Target, a beta/gamma crystallin domain-containing protein from Pseudonocardiaceae: MEFGVKIFLRRCGALVAAAVTATVVNPGTAAAIDQVPCNSDEFVRVRMHYENQKDRDYCYANGGEEIWNGRWWVTRIWTGNNRVQWFGDSRWQPSQPINKWTTMRWPNHPGGVRINGIRIV

Starting nanobody: QVQLQESGGGLVQAGGSLRLSCKASGIILSDFLLTWYRQAPGKERELVALITTLGRTETVDSVKGRFTISRDNVQNTVYLEMNNLKPEDTAVYYCNARSFDTDDDYWGQGTQVTVSS

Modelled complex:
């Protein structure tokens, strides 16, 4: 059984942006990032595993962020057509987001690094 | 035994045109993100243009409107059409094929482009 508990983060950002123009202040939906099928090199692609499980790829599109609960190990991030930060050491980093069309690797950590979130800026 | 072979470089006067080719063997280029990079002496290698697996193209601002990337799936070749060349375009040009599915990252040997003023 997969331990991917974040696959249902929604497309709430799209709902808020178009239809509600009144004085409603809904700042907390600055867009949930969309998890999407890994069928395009345009998408952010995170190669990671939970605990001691085998790596899998998870793909993301559209602005926003997702936090992953538990012990996730990230071995690769591909940014595609996006600028990206990751959540690690209790902060979003790097402060200058990773540029588009970039592959992040951690060669000194072949089992991956502890990362608990992804953000498309 | 994957091989990417660039050709079409050379010496050209400013304002001139060149067409670079990168022919592949051992892989099917349409399965890869294809990128042209260039590197001038003493400088970092920089991205110039790319074509995605689905065929969308992108060029950097410094060459936008002057350079065009394209792919011929029958010939298994990616091209860089360079028009209105400037001395600052002088560099070794490399083609690159990357797959995010298989972690493949293939490079050609490069072809020199020299633009004289």
């Amino acid at each position: 059984m997969e331990f991917g508990v974040k696959i249902f983060l929604r497309r709430c950002g799209a709902l808020v942006a178009a239809a509600v123009t009144a004085t409603v202040v809904n700042p907390g939906t600055a867009a949930a990032i969309d998890q999407v099928p890994c069928n395009s090199d345009e998408f952010v692609r995170v190669r990671m595993h939970y605990e001691n499980q085998k790596d899998r790829d998870y793909c993301y599109a559209n602005g926003g962020e997702e936090i992953w609960n538990g012990r996730w190990w990230v071995t690769r991030i591909w940014t595609g057509n996006n600028r990206v930060q990751w959540f690690g050491d209790s902060r979003w980093q790097p402060s200058q987001p990773i540029n588009k069309w970039t592959t992040m690797r951690w060669p000194n950590h072949p089992g991956g690094v502890r990362i608990n979130g992804i953000r498309i800026v | 035994q994957v091989q990417l072979q660039e050709s079409g470089g050379g010496l050209v006067q400013a304002g001139g045109s060149l067409r670079l080719s990168c022919k592949a063997s051992g892989i099917i280029l349409s399965d890869f993100l294809l990128t042209w990079y260039r590197q001038a002496p003493g400088k970092e290698r920089e991205l110039v243009a790319l074509i995605t697996t689905l065929g969308r193209t992108e060029t950097v601002d410094s060459v936008k409107g002057r350079f065009t990337i394209s792919r011929d799936n029958v010939q298994n070749t990616v091209y860089l059409e360079m028009n209105n060349l400037k001395p600052e375009d002088t560099a070794v040009y490399y083609c690159n094929a990357r797959s995010f599915d298989t972690d493949d990252d293939y490079w050609g040997q490069g072809t020199q482009v020299t633009v004289s003023s």

The site spans the target's strand residues Arg45, Arg47, Asp57, Arg76, Trp78 and Thr103, and its loop residues Asn39, Ser40, Asp41, Glu42, Asn81, Trp101 and Arg105. Numbering is sequential along each chain, not by an antibody scheme. No experiment stands behind these structures or outcomes; all are computed predictions.

Each candidate alters the current lead, the best design so far, which is initially the starting nanobody.

## Candidate 1: Glu58→Leu

Once Glu58→Leu is in the sequence, predicted affinity is far lower. The binder's Glu58, in CDR2, only grazes target Asn81 and Trp101, yet leucine leaves no reliable pose. Such light contact does not explain the loss.

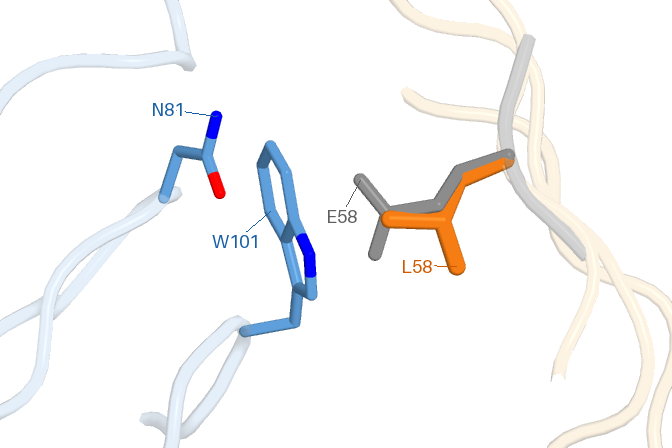
Glu58→Leu, overlaid on the earlier pose near target Asn81 and Trp101, with the old side chain gray, the new one orange and target residues blue. Here and below, any dashes link polar atoms that lie close in one sampled model; the text counts only contacts that most of the models share.

## Candidate 2: Leu33→His

Carrying Leu33→His, the modelled complex appears much less stable than the current lead. Leu33, in CDR1, rests against target Trp78 and Trp101; with histidine, the binder cannot be placed confidently. A polar ring probably suits these tryptophans less well than a hydrocarbon side chain.

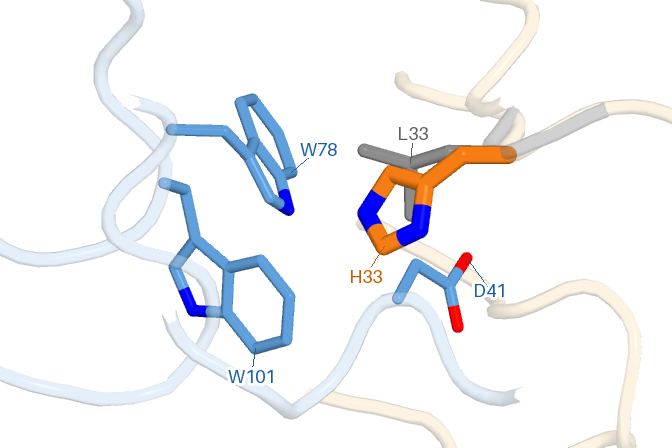
Leu33→His, overlaid on the earlier pose beside target Asp41, Trp78 and Trp101.

## Candidate 3: Thr53→Arg + Asp103→Glu

The Thr53→Arg + Asp103→Glu variant shows essentially unchanged predicted binding and is not kept. In CDR2, Arg53 retains the backbone hydrogen bond to target Asp41 and trades threonine's side-chain bond for a salt bridge, but approaches the like charge of target Arg45. In CDR3, Glu103 preserves the salt bridges to target Arg47 and Arg76. Gains and costs may cancel, though neither change is tested alone.

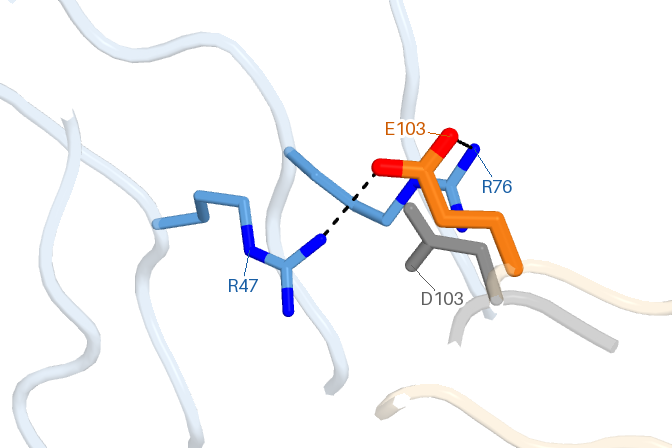
Asp103→Glu with target Arg47 and Arg76.

## Candidate 4: Leu33→Asn

Incorporating Leu33→Asn is expected to reduce affinity sharply. No dependable pose remains to replace leucine's packing against target Trp78 and Trp101. Asparagine is close to leucine in size, so this result and the histidine one together suggest a need for hydrophobicity.

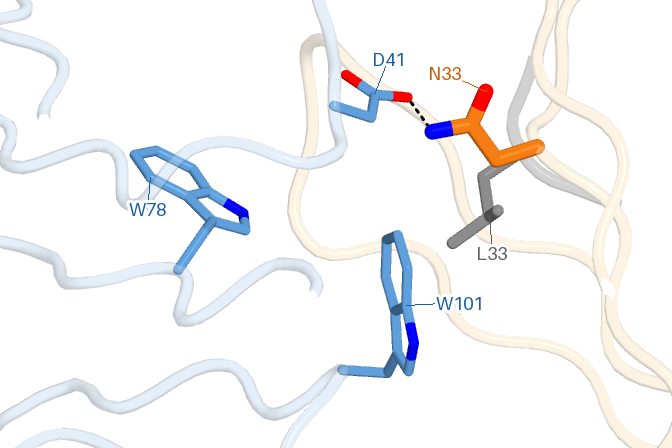
Leu33→Asn with target Asp41, Trp78 and Trp101.

## Candidate 5: Phe100→Arg

For Phe100→Arg, the affinity prediction is an improvement, making this the current lead. Phe100, in CDR3, lies against target Ser40, Asp41, Arg45 and Trp78. Arginine instead touches target Asn39 and makes a backbone hydrogen bond to Arg45. Elsewhere, binder Leu33 reaches target Asp41, binder Glu58 meets target Trp101, and binder Arg98 hydrogen-bonds to target Thr103. This largely polar patch may prefer a polar partner.

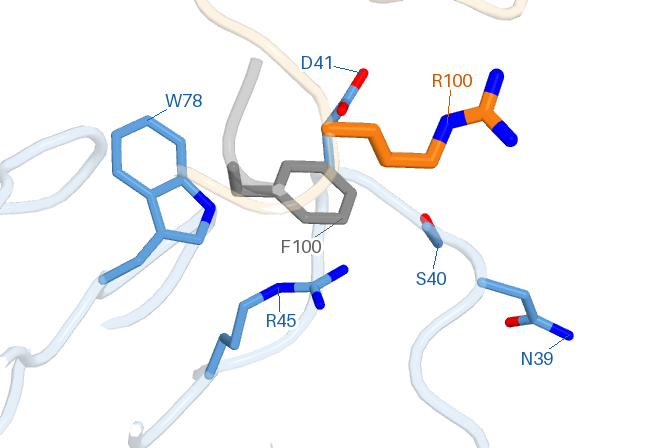
Phe100→Arg among target Asn39, Ser40, Asp41, Arg45 and Trp78.

## Candidate 6: Thr53→Asp

With Thr53→Asp in place, expected affinity is much lower. Threonine hydrogen-bonds to target Asp41 through both backbone and side chain, whereas aspartate yields no trustworthy pose. Replacing a hydrogen-bond donor with a negative charge probably repels Asp41.

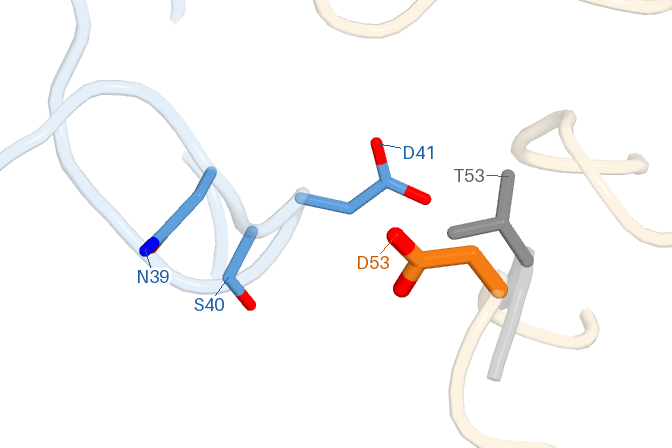
Thr53→Asp near target Asn39, Ser40 and Asp41.

## Candidate 7: Thr102→Glu

Carrying Thr102→Glu, the complex is predicted to be less stable than the current lead. Thr102, in CDR3, makes a backbone hydrogen bond to target Arg76 and leans on Trp78; glutamate holds no lasting contact. Binder Leu33 also leaves Trp78, and binder Asp101 loses its backbone bond to target Arg47. The longer, charged side chain may unseat the loop despite the arginines nearby.

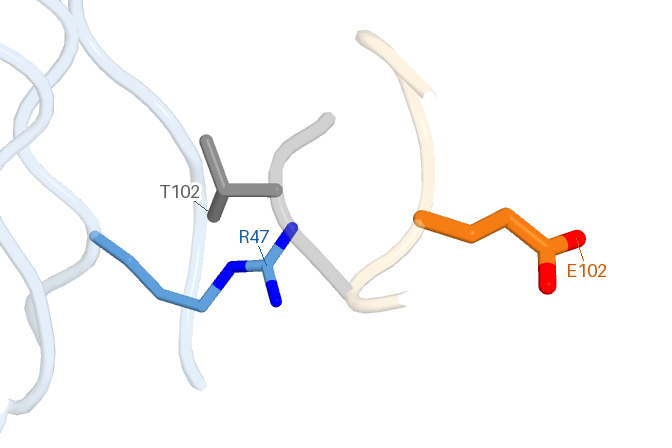
Thr102→Glu near target Arg47, with the old binder overlaid on the new pose.

## Candidate 8: Glu58→Leu

The Glu58→Leu variant, now in the Arg100 background, shows greatly reduced predicted binding. Here Glu58 both touches and hydrogen-bonds to target Trp101, and leucine again gives no reliable pose. Leucine cannot make that bond, but it also fares badly where the bond is absent, so a broader need for polarity is plausible.

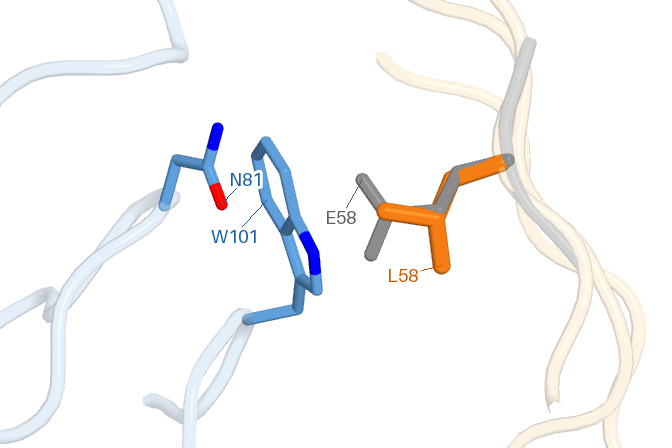
Glu58→Leu, overlaid on the earlier pose by target Asn81 and Trp101.

## Candidate 9: Thr52→Arg

Incorporating Thr52→Arg is predicted to cut affinity steeply. Thr52, in CDR2, sits against target Asp41, and with arginine the binder finds no convincing placement. The charge would complement Asp41, so lack of room is the likelier problem.

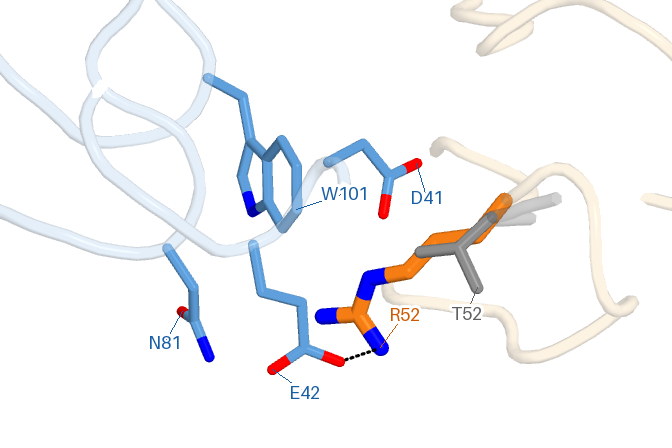
Thr52→Arg with target Asp41, Glu42, Asn81 and Trp101.

## Candidate 10: Thr53→Ala

For Thr53→Ala, the affinity prediction is a large decline. Alanine lacks the hydroxyl that bonds to target Asp41, and the pose becomes uncertain. Since arginine is tolerated in a paired change and aspartate fares poorly, position 53 seems to need a side chain that can donate a hydrogen bond.

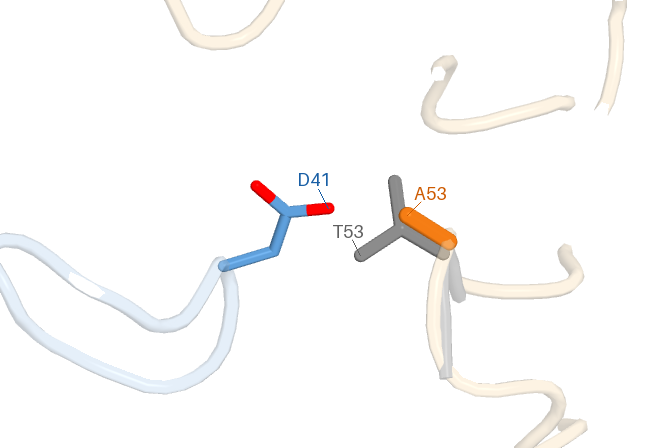
Thr53→Ala beside target Asp41.

## Candidate 11: Ser30→Lys + Ser99→Asn

Once Ser30→Lys + Ser99→Asn is in the sequence, predicted affinity is higher, and both changes enter the current lead. Neither position, in CDR1 and CDR3 respectively, contacts the target steadily before or after. Binder Arg98 loses its hydrogen bond to target Thr103 but also escapes the like charge of target Arg105. The benefit may be indirect, and neither change can be credited alone.

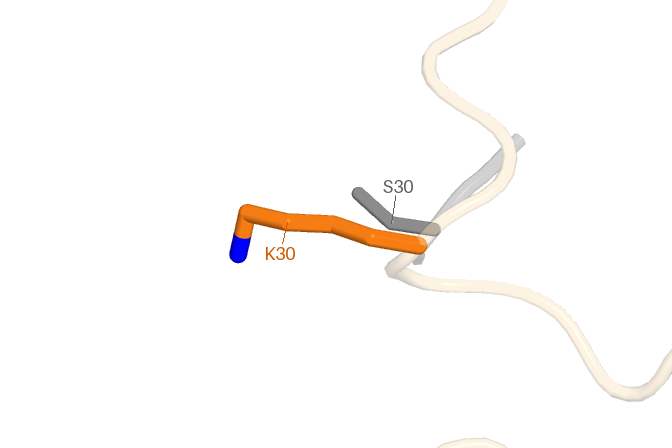
Ser30→Lys, with no target residue close enough to be drawn.

## Candidate 12: Arg56→Lys

Carrying Arg56→Lys, the modelled complex appears far less stable than the current lead. This CDR2 position keeps its salt bridge to target Glu42. However, binder Thr53 loses packing on target Asp41, binder Glu58 its hydrogen bond to target Trp101, and binder Asp103 its salt bridge to target Arg105. Arginine's reach and broad guanidinium group may set a geometry that charge alone cannot.

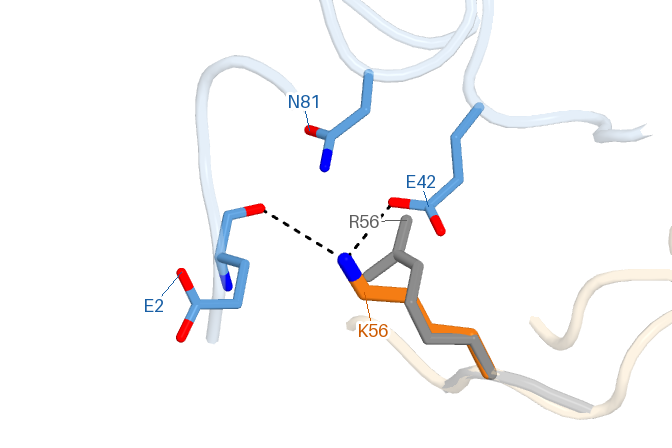
Arg56→Lys near target Glu2, Glu42 and Asn81, with the old binder overlaid on the new pose.

## Candidate 13: Thr52→Tyr + Asp101→Ser

The Thr52→Tyr + Asp101→Ser variant shows much weaker predicted binding, with no credible pose. Tyrosine adds bulk where threonine meets target Asp41, while serine removes the CDR3 charge that pairs with target Arg45. Either could be responsible, although crowding would fit the Thr52→Arg result.

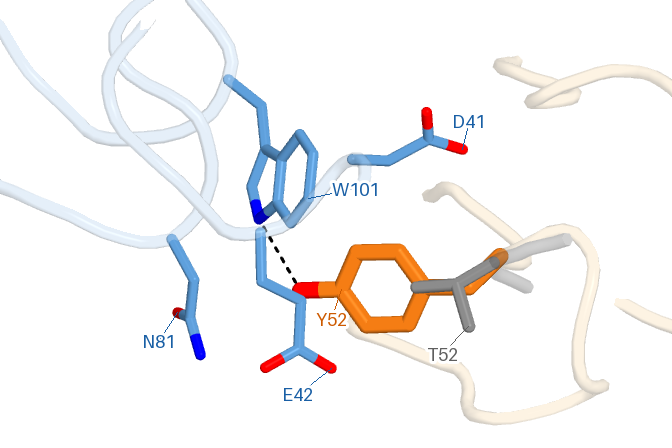
Thr52→Tyr with target Asp41, Glu42, Asn81 and Trp101.

## Candidate 14: Leu50→Phe

Incorporating Leu50→Phe is expected to lower affinity severely. Leu50, in CDR2, nestles against target Trp101, while phenylalanine leaves the binder's placement unresolved. Both are hydrophobic, so the larger, rigid ring probably does not fit.

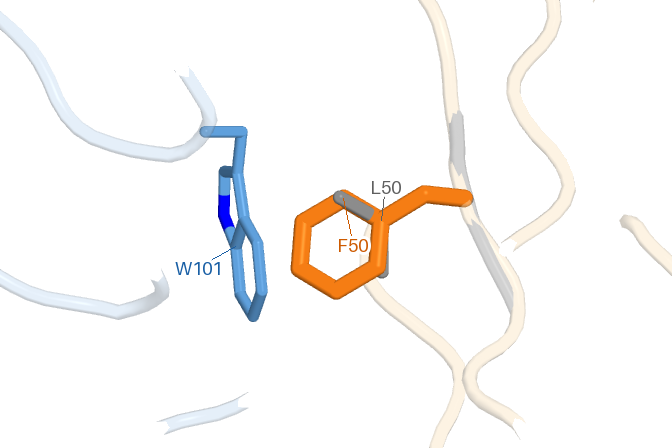
Leu50→Phe, overlaid on the earlier pose beside target Trp101.

## Candidate 15: Arg98→Leu

For Arg98→Leu, the affinity prediction is an improvement, and the change joins the current lead. Arg98, in CDR3, lies against target Trp78; leucine only brushes Trp78 and Thr103. Binder Arg100 gains hydrogen bonds involving the backbone at target Phe43 and Arg47, though binder Leu33 and Glu58 lose some tryptophan packing. A smaller, neutral residue may let CDR3 settle better on this arginine-rich surface.

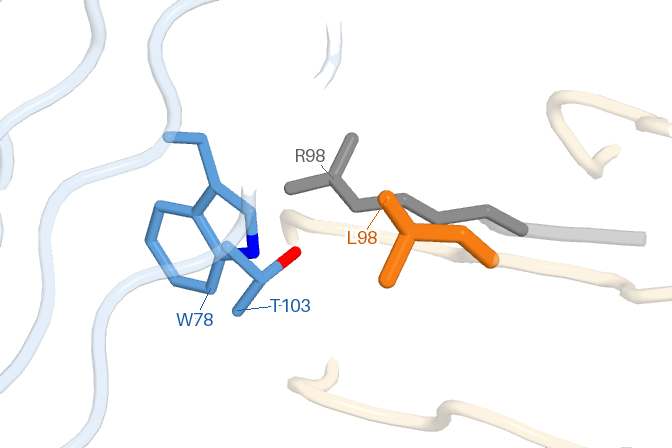
Arg98→Leu with target Trp78 and Thr103.

## Candidate 16: Arg100→Asp

With Arg100→Asp in place, expected affinity is far lower. Arg100 now forms a salt bridge with target Asp41 and donates hydrogen bonds to the backbone of Ser40, Asp41 and Phe43, although it lies near the like charge of Arg45. Aspartate gives no reliable pose, probably because it cannot donate those bonds and repels Asp41.

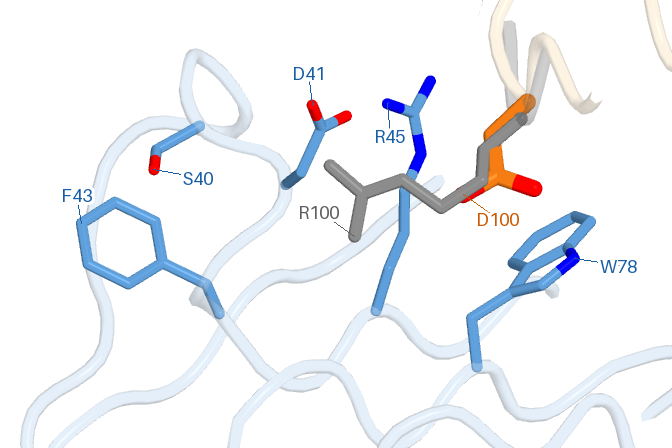
Arg100→Asp, overlaid on the earlier pose among target Ser40, Asp41, Phe43, Arg45 and Trp78.

## Candidate 17: Arg100→Asn

Carrying Arg100→Asn, the modelled complex appears more stable than the current lead and replaces it. Asparagine gives up the salt bridge but hydrogen-bonds to target Asp41 and Arg76, with backbone bonds to Arg45, Arg47 and Arg76, and stays against Trp78. Binder Leu33 and Glu58 recover their tryptophan packing. A neutral amide both donates and accepts, which plausibly suits a spot flanked by opposite charges.

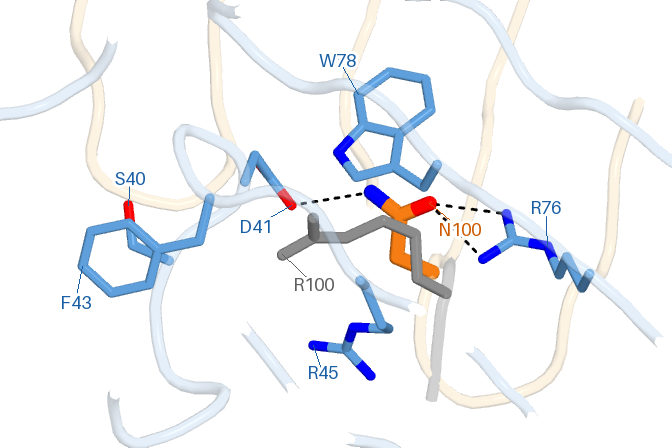
Arg100→Asn among target Ser40, Asp41, Phe43, Arg45, Arg76 and Trp78.

## The resulting design and the target's preferences

Candidate 17 is the best overall, with a confidently modelled interface and much stronger predicted binding than the start. It differs by Ser30→Lys + Arg98→Leu + Ser99→Asn + Phe100→Asn.

Final sequence: QVQLQESGGGLVQAGGSLRLSCKASGIILKDFLLTWYRQAPGKERELVALITTLGRTETVDSVKGRFTISRDNVQNTVYLEMNNLKPEDTAVYYCNALNNDTDDDYWGQGTQVTVSS

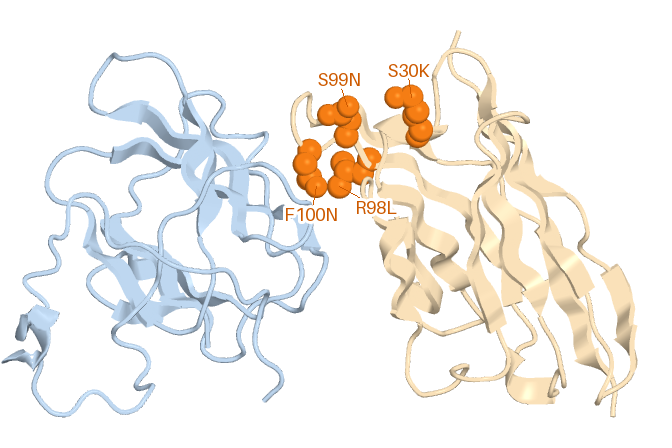
The final complex, with the target pale blue, the binder pale orange and side chains that differ from the start as orange spheres.

Against target Trp78 and Trp101, the predictions favor medium-sized aliphatic side chains: leucine at binder positions 33, 50 and 98. Binder Glu58 adds a polar contact to Trp101. At the target's acidic loop, they favor a compact Thr52 and a hydrogen-bond donor at 53 facing Asp41, with arginine at 56 facing Glu42.

In CDR3, the predictions favor neutral, polar asparagine at 100, linking target Asp41 to the basic strands, and threonine over glutamate at 102. Binder Asp101 pairs with target Arg45, binder Asp103 with target Arg76 and Arg105, and binder Asp105 with target Arg105, though none is changed in isolation.

The predictions argue against polar residues at binder position 33, extra bulk at 50 or 52, alanine at 53, lysine at 56, leucine at 58, and negative charge at 53 or 100, where it would face target Asp41.